Shaping a minibinder against a DUF3343 domain

The site on this DUF3343 domain-containing protein from Eubacteriales poses a mixed chemical problem. Hydrophobic side chains on a helix and a neighbouring strand lie among lysines and arginines, so a partner has to bury a greasy surface while accommodating the charges around it. The binder here is an 81-residue minibinder that presents three strands and several loops. All the complexes are computer models, and the binding outcomes drawn from them are predictions, not measurements.

Target sequence: MNLEKTKCNTNTYIATFFSHFGAIRFKKIYEKEFLEMIIMPVPRDLSSSCGTCVKFKKEYLCCDNLKHNDEIEQIVQLIDKKYKTIYKAENI

Starting binder: GEYLYDAVIIGPPHEYDVENEEEYEFLIIFFEFDPKKKKIKFYYEYKNVENPEEIKRRALERFLERVKRRFGVENPEIEEV

Here is the predicted structure of the unmutated complex.
């Protein structure tokens, strides 16, 4: 049985947040839309203000339409074990 | 608004492989206390942690003590989110 052969070419993203509850709200808003969402500690190679992030999968992420984007610090795409920034808040 | 916040993060080594996070051990608890509603909200998530309920219970007890000390509230409403 080839249940996983539906050709799901998803990209892996990591979002960081200015607060822990920002991560929780992001997960609740998008948990029915994005795949494999998990709140987890931020990896060493990715700096974050609050120490937690959300990893998720999506075929194509359009950052311009994200809700509550003022809570999102950055979003990176994981490509070949490296991070490519695709969104970053201008608040420093 | 003088909300009280706290967090407990027990995690894998900093150099863990994020693509295989399900093979790592971590636990995350976030607390928020709303003094107007006298209500605690908390978020709780873990993977592969030994005795995760005991860790949660101890962390909540510590946060309850902080709430009692700072605000004098002994029996706040508690909601897991």
């Amino acid at each position: 049985m080839n249940l996983e052969k539906t050709k799901c070419n998803t990209n892996t993203y990591i979002a960081t947040f200015f607060s822990h509850f920002g991560a929780i709200r992001f997960k609740k808003i998008y948990e029915k839309e994005f795949l494999e969402m998990i709140i987890m500690p931020v990896p060493r190679d990715l700096s974050s203000s609050c120490g937690t992030c959300v990893k998720f999968k999506k075929e194509y992420l359009c950052c311009d339409n994200l809700k509550h984007n003022d809570e999102i610090e950055q979003i990176v795409q994981l490509i070949d074990k490296k991070y490519k920034t695709i969104y970053k808040a201008e608040n420093i | 608004g003088e909300y009280l916040y706290d967090a407990v993060i027990i995690g894998p080594p900093h150099e863990y492989d994020v693509e295989n996070e399900e093979e790592y051990e971590f636990l995350i608890i976030f607390f928020e206390f709303d003094p107007k509603k006298k209500k605690i909200k908390f978020y709780y998530e873990y993977k592969n942690v030994e005795n995760p309920e005991e860790i949660k219970r101890r962390a909540l007890e510590r946060f309850l003590e902080r709430v009692k000390r700072r605000f004098g509230v002994e029996n706040p409403e508690i909601e897991e989110v």

Mutations are always in the binder. Each mutant is built on, and compared with, the best design so far, which I call the current lead.

The first mutant is Tyr24→Trp/Lys41→Ser. Tyr24, in a loop, has no stable contact, and Lys41, on the third strand, grazes target Phe21. The result is a predicted gain, and this becomes the current lead. Trp24 lies against target Ile38, Met40 and Lys55, while Ser41 makes no lasting contact. The larger ring probably buries more surface, though removing a lysine near a basic helix could also help.

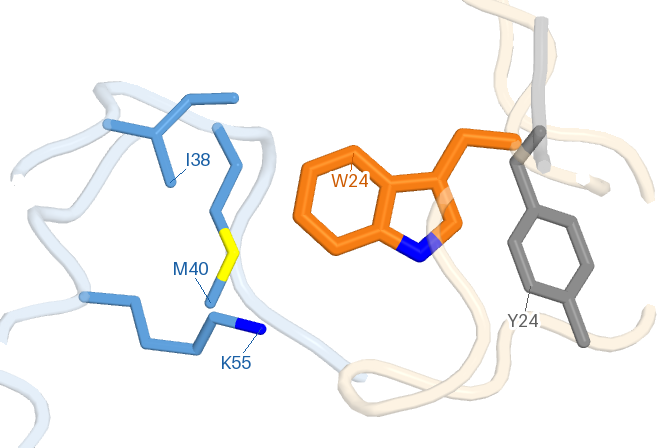
Tyr24→Trp beside target Ile38, Met40 and Lys55, with the old side chain gray, the new one orange and target residues blue. Each close-up shows one of several predicted models, with close polar atoms joined by dashes; the text follows the consensus of the predictions, so the two can differ.

Glu19→Gln/Phe26→Ile alters a loop residue resting on target Leu78 and a second-strand ring covering target Met40 and Pro41. It is inferior by the score. The model cannot place this binder reliably, so there are no new contacts to interpret.

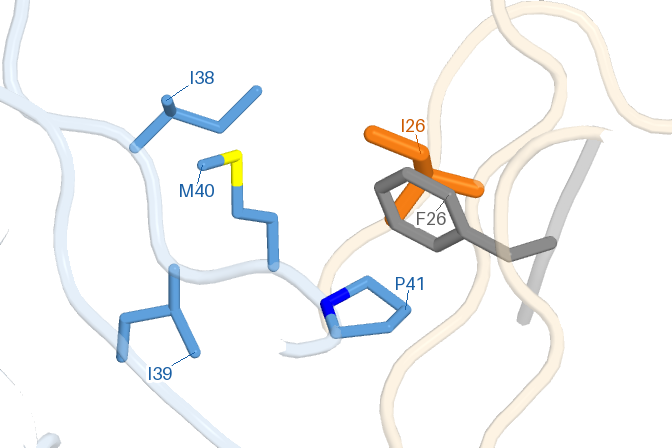
Phe26→Ile with target Ile38, Ile39, Met40 and Pro41.

Phe26→His/Phe31→Leu replaces the same ring, along with a second-strand residue that only brushes target Phe21. This gives a predicted loss, again without a dependable pose. Suspicion falls on losing Phe26, the change both mutants share, although neither isolates it.

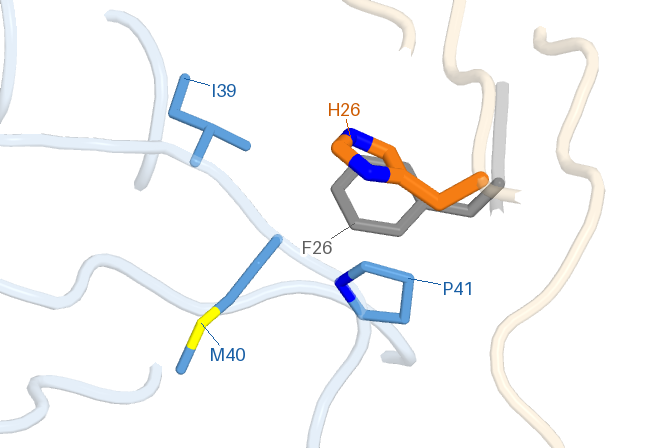
Phe26→His, laid onto the earlier design's pose, with target Ile39, Met40 and Pro41.

In Tyr5→Leu/Ile28→Val, the first-strand tyrosine has no consistent contact in the current lead, while Ile28, on the second strand, meets target Ile39 and Thr52. The mutant is inferior by the score. Leu5 reaches target Phe21, and Val28 trades its old partners for target Pro41. One methyl group fewer may leave the centre of the interface less well filled.

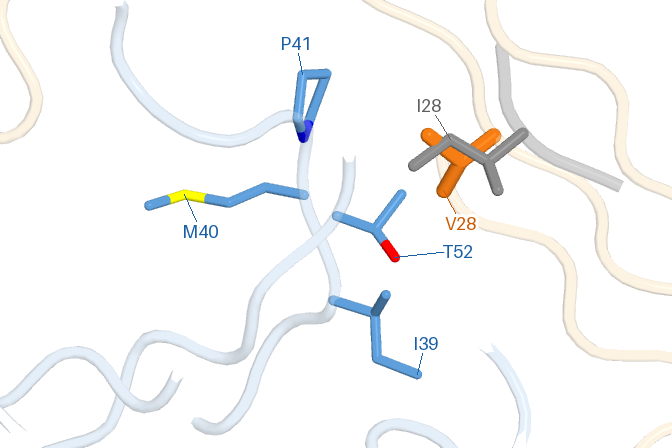
Ile28→Val with target Ile39, Met40, Pro41 and Thr52.

Next is Phe30→Leu/Lys47→Arg. Phe30, on the second strand, spans target His20, Phe21, Ile24 and Thr52, and Lys47, on the third, skims target Ile38. A predicted gain makes this the current lead. Leu30 keeps only His20 and Ile24, Arg47 remains marginal, and binder Tyr43 now reaches target Lys27. Perhaps the smaller side chain lets the sheet settle against the helix, but either mutation could be responsible.

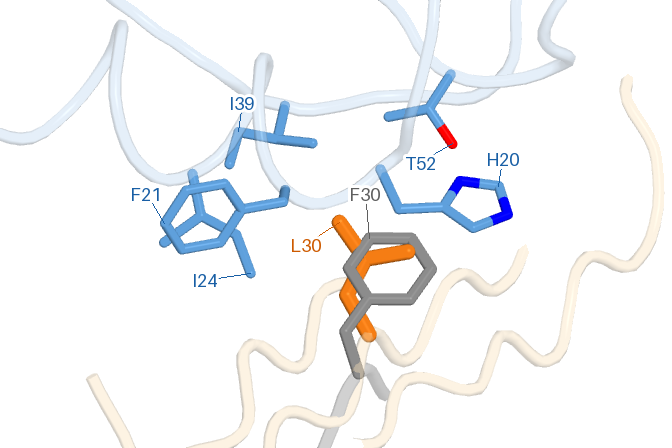
Phe30→Leu with target His20, Phe21, Ile24, Ile39 and Thr52.

Val18→Ser/Glu45→Arg changes a loop valine lodged against target Pro43 and Leu78 and a third-strand glutamate lying on target Ile38. The predicted loss is large. Arg45 still meets Ile38, but Ser18 hardly reaches Leu78, and binder Glu19 loses that leucine too. A small polar group probably leaves this hydrophobic patch uncovered, and added positive charge may compound the problem.

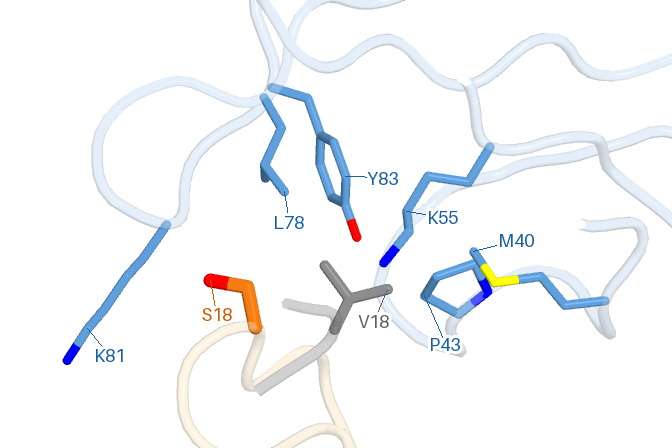
Val18→Ser with target Met40, Pro43, Lys55, Leu78, Lys81 and Tyr83.

Glu15→Asp shortens a loop residue that has no regular partner. It is superior by the score and is carried forward. Asp15 sits against target Arg44, and farther away binder Glu32 forms a salt bridge with target Arg25. As a lone mutation it earns the credit, plausibly because the shorter side chain holds its negative charge near the arginine.

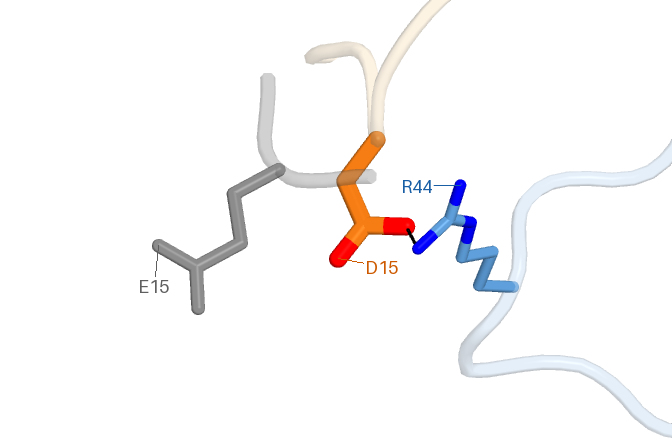
Glu15→Asp beside target Arg44.

Tyr5→Glu/Glu32→Arg replaces a tyrosine now resting on target Phe21 and a second-strand glutamate bridging target Arg25 and Lys28. The outcome is a predicted loss. Glu5 scarcely touches Phe21, and Arg32 lies on that ring with both salt bridges gone. Reversing a charge beside two basic residues is a likely cost, as is giving up the aromatic contact.

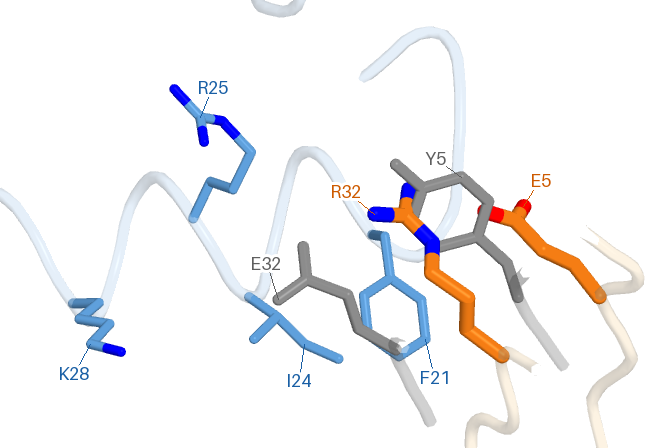
Glu32→Arg and Tyr5→Glu with target Phe21, Ile24, Arg25 and Lys28.

In Glu21→Ala/Tyr43→His, the loop glutamate lies at the fringe of target Lys55, while the third-strand tyrosine contacts target Lys27 and Ile39 and hydrogen-bonds to the Ile39 backbone. This pair is inferior by the score. Ala21 makes only glancing contacts, and His43 meets target Ile24 and Ile39 without the hydrogen bond. Histidine is presumably too short to stand in for the tyrosine hydroxyl.

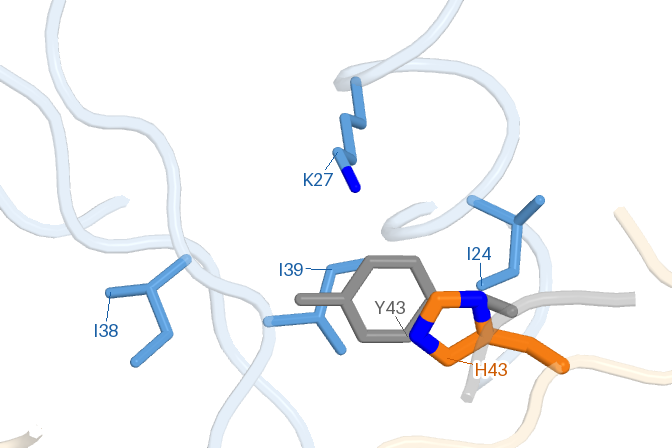
Tyr43→His with target Ile24, Lys27, Ile38 and Ile39.

Tyr16→Phe/Glu32→Met changes the bridging glutamate and a loop tyrosine that covers target Pro41 and Pro43 and hydrogen-bonds to the Pro41 backbone. A predicted loss follows. Phe16 keeps both prolines but has no hydroxyl to donate, and Met32 lies on target Phe21. Nonpolar packing apparently does not repay the missing polar interactions, though their separate costs are unknown.

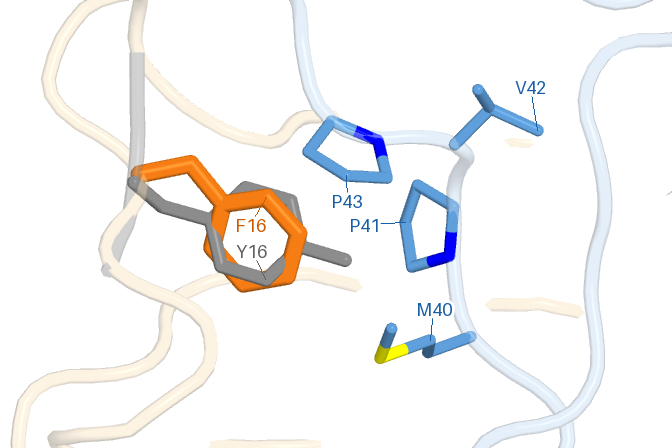
Tyr16→Phe with target Met40, Pro41, Val42 and Pro43.

With Glu19→Gln/Phe26→Met, the glutamate being replaced now pairs with target Lys81 as well as touching Leu78, and the ring still covers target Met40 and Pro41. The mutant is far inferior by the score. Gln19 keeps Leu78 but loses the salt bridge, and Met26 retains only Pro41. Both the charge and the broad, flat ring may matter.

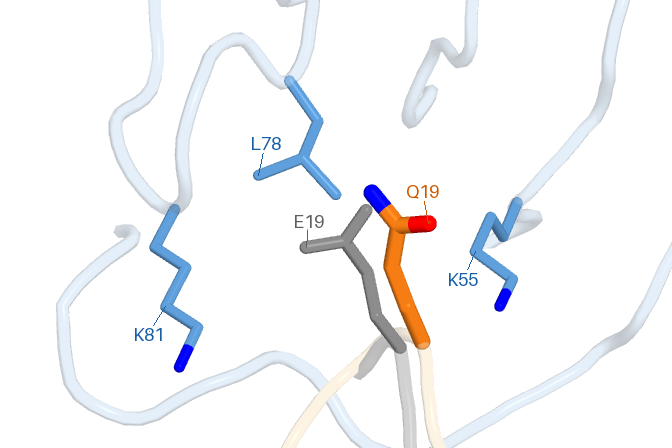
Glu19→Gln with target Lys55, Leu78 and Lys81.

Pro12→Glu/Ser41→Lys alters a loop proline lying on target Pro41 and a serine that now hydrogen-bonds to target Lys28. It brings a large predicted loss. Glu12 gains a salt bridge with target Arg44, but binder Lys41 puts a positive charge close to Lys28. That repulsion, perhaps with a loosened loop, seems to outweigh the new ion pair.

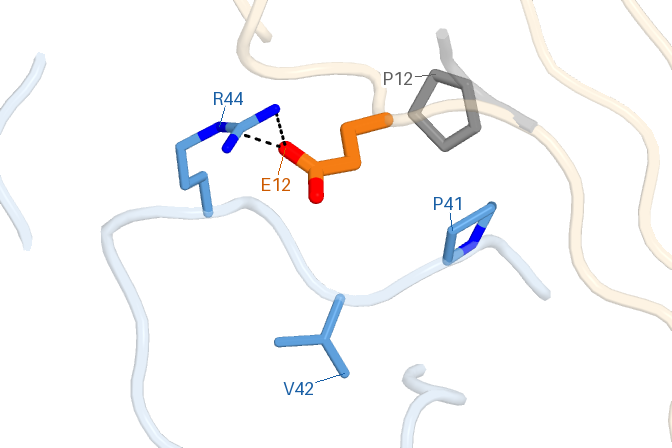
Pro12→Glu with target Pro41, Val42 and Arg44.

Asp15→Met changes only the loop residue next to target Arg44. The result is a predicted loss. Methionine still touches the arginine, which suggests that contact alone is insufficient and that a short, acidic side chain suits this spot.

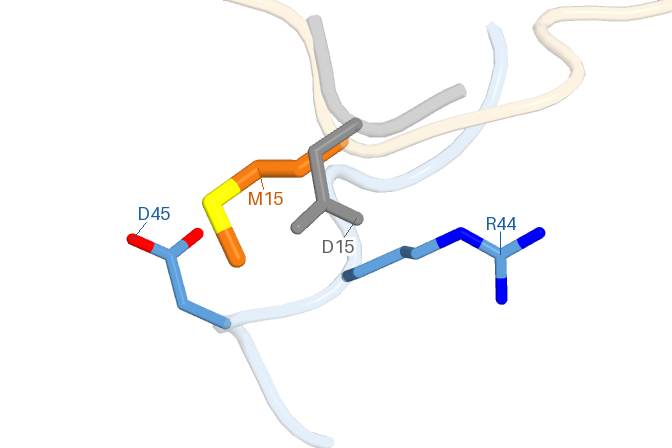
Asp15→Met with target Arg44 and Asp45.

In Asp17→Leu/Leu30→Met, the loop aspartate forms a salt bridge with target Lys81, and the leucine sits on target Ile24 and Ile39. By the score, this mutant is inferior by a wide margin. Leu17 barely reaches Lys81, Met30 spreads over target His20, Phe21, Ile24 and Thr52, and the binder shifts position. These are the partners Phe30 had, so a longer reach here may impair seating, though the lost salt bridge could equally be the cause.

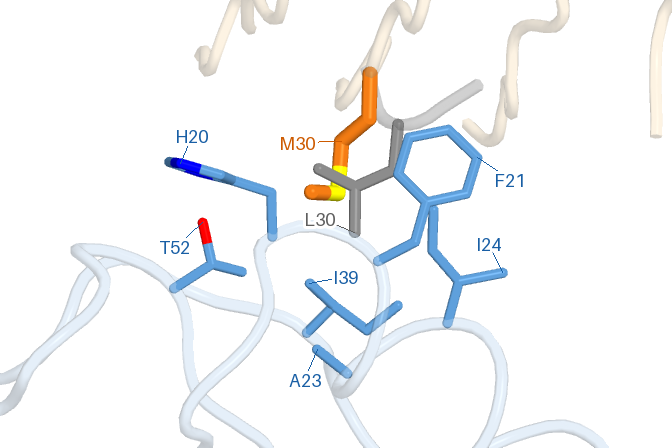
Leu30→Met with target His20, Phe21, Ala23, Ile24, Ile39 and Thr52.

Phe26→Tyr/Glu32→Ile revisits the ring over target Met40 and Pro41 and the acid between target Arg25 and Lys28. Here the predicted loss is large. Tyr26 holds only Pro41, and Ile32 exchanges the salt bridges for contact with target Phe21 and Ile24. The hydroxyl may fit poorly on this nonpolar surface, while the basic pair again loses its countercharge.

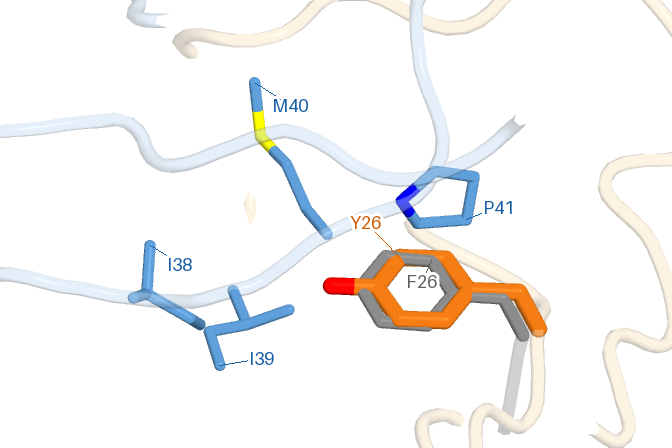
Phe26→Tyr with target Ile38, Ile39, Met40 and Pro41.

Ile9→Val/Glu19→Lys changes a first-strand residue touching target Thr52 and the glutamate that meets target Leu78 and Lys81. It proves far inferior by the score. Val9 only grazes target His20 and Thr52, and Lys19 lies against Lys81. Thinner packing and like charges in place of an ion pair probably both hurt.

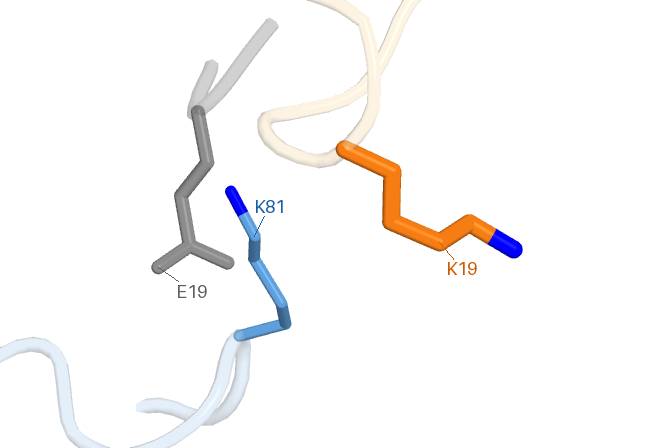
Glu19→Lys beside target Lys81, with the old binder laid onto the new pose.

Pro12→Asp/Ser41→Asp returns to the proline on target Pro41 and the serine bonded to target Lys28. This is a predicted gain and becomes the current lead. Asp41 forms a salt bridge with Lys28. Asp12 has little contact itself, but binder Pro13 now meets target Gly51, and binder His14 makes a backbone hydrogen bond with target Val42, while Asp15 leaves target Arg44. Charge pairing fits the results for lysine, serine and aspartate at binder position 41, although the rearranged loop may contribute.

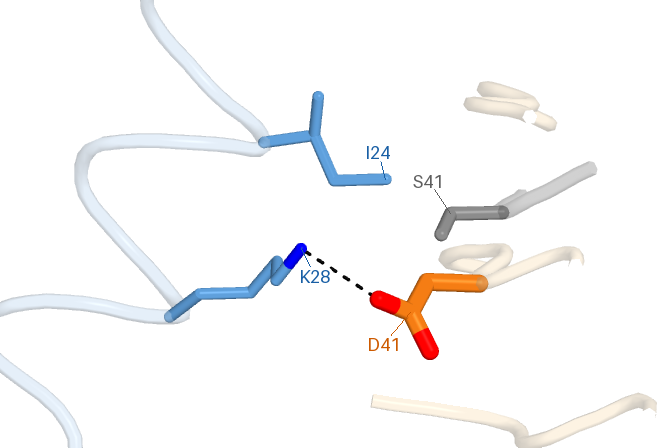
Ser41→Asp with target Ile24 and Lys28.

Ala7→Met/Val81→Pro changes a first-strand alanine against target Phe21 and the binder's terminal valine, which rests on target Ile24 and Lys28. A large predicted loss results. Met7 contacts target His20 instead, Pro81 has no stable contact, and the backbone bond from binder His14 disappears. Extra bulk may push the sheet out of place while proline uncovers part of the helix.

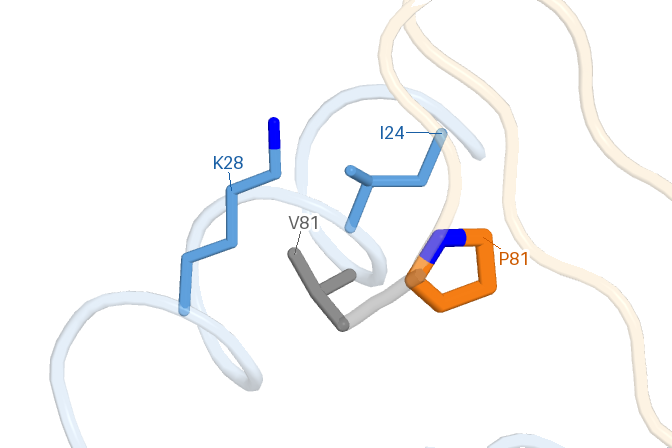
Val81→Pro with target Ile24 and Lys28.

The best design overall is the Pro12→Asp/Ser41→Asp mutant, which differs from the start by Pro12→Asp/Glu15→Asp/Tyr24→Trp/Phe30→Leu/Lys41→Asp/Lys47→Arg. It is far superior to the starting binder by the score, and its interface is modelled with confidence.

Final binder: GEYLYDAVIIGDPHDYDVENEEEWEFLIILFEFDPKKKKIDFYYEYRNVENPEEIKRRALERFLERVKRRFGVENPEIEEV

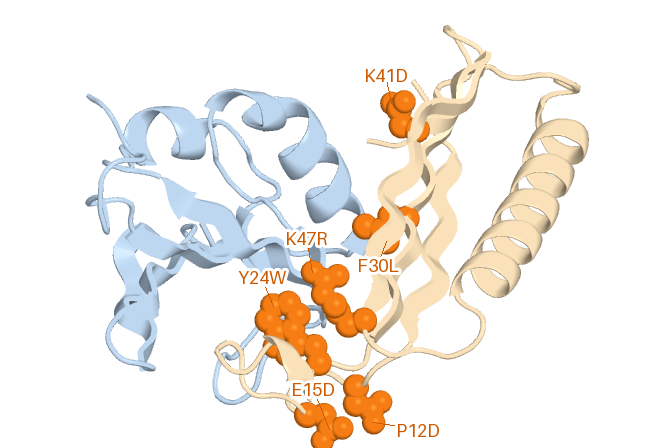
The whole final complex, with the target pale blue, the binder pale orange and side chains that differ from the start as orange spheres.

The predictions favor a closely fitted hydrophobic centre with acids around it, though most mutations came in pairs and individual roles remain inferences. Binder Trp24, Phe26 and Ile28 cover the target stretch from Ile39 to Pro41, Leu30 fits against target Ile24 and Ile39, and Val18 covers target Pro43 and Leu78. Binder Ala7, Ile9 and Val81 add compact nonpolar contacts along the target helix. Tyrosines at binder positions 16 and 43 combine packing with hydrogen bonds to the target backbone.

At the rim, the models favor binder Glu32 and Asp41 facing target Arg25 and Lys28, acids at binder positions 17 and 19 near target Lys81, and aspartate at binder position 15, despite its lack of a steady contact in the final complex. They argue against placing positive charge beside these basic residues, trading salt bridges for greasy contacts, replacing binder Phe26, shrinking binder positions 9, 18 or 28, and enlarging positions 7 or 30.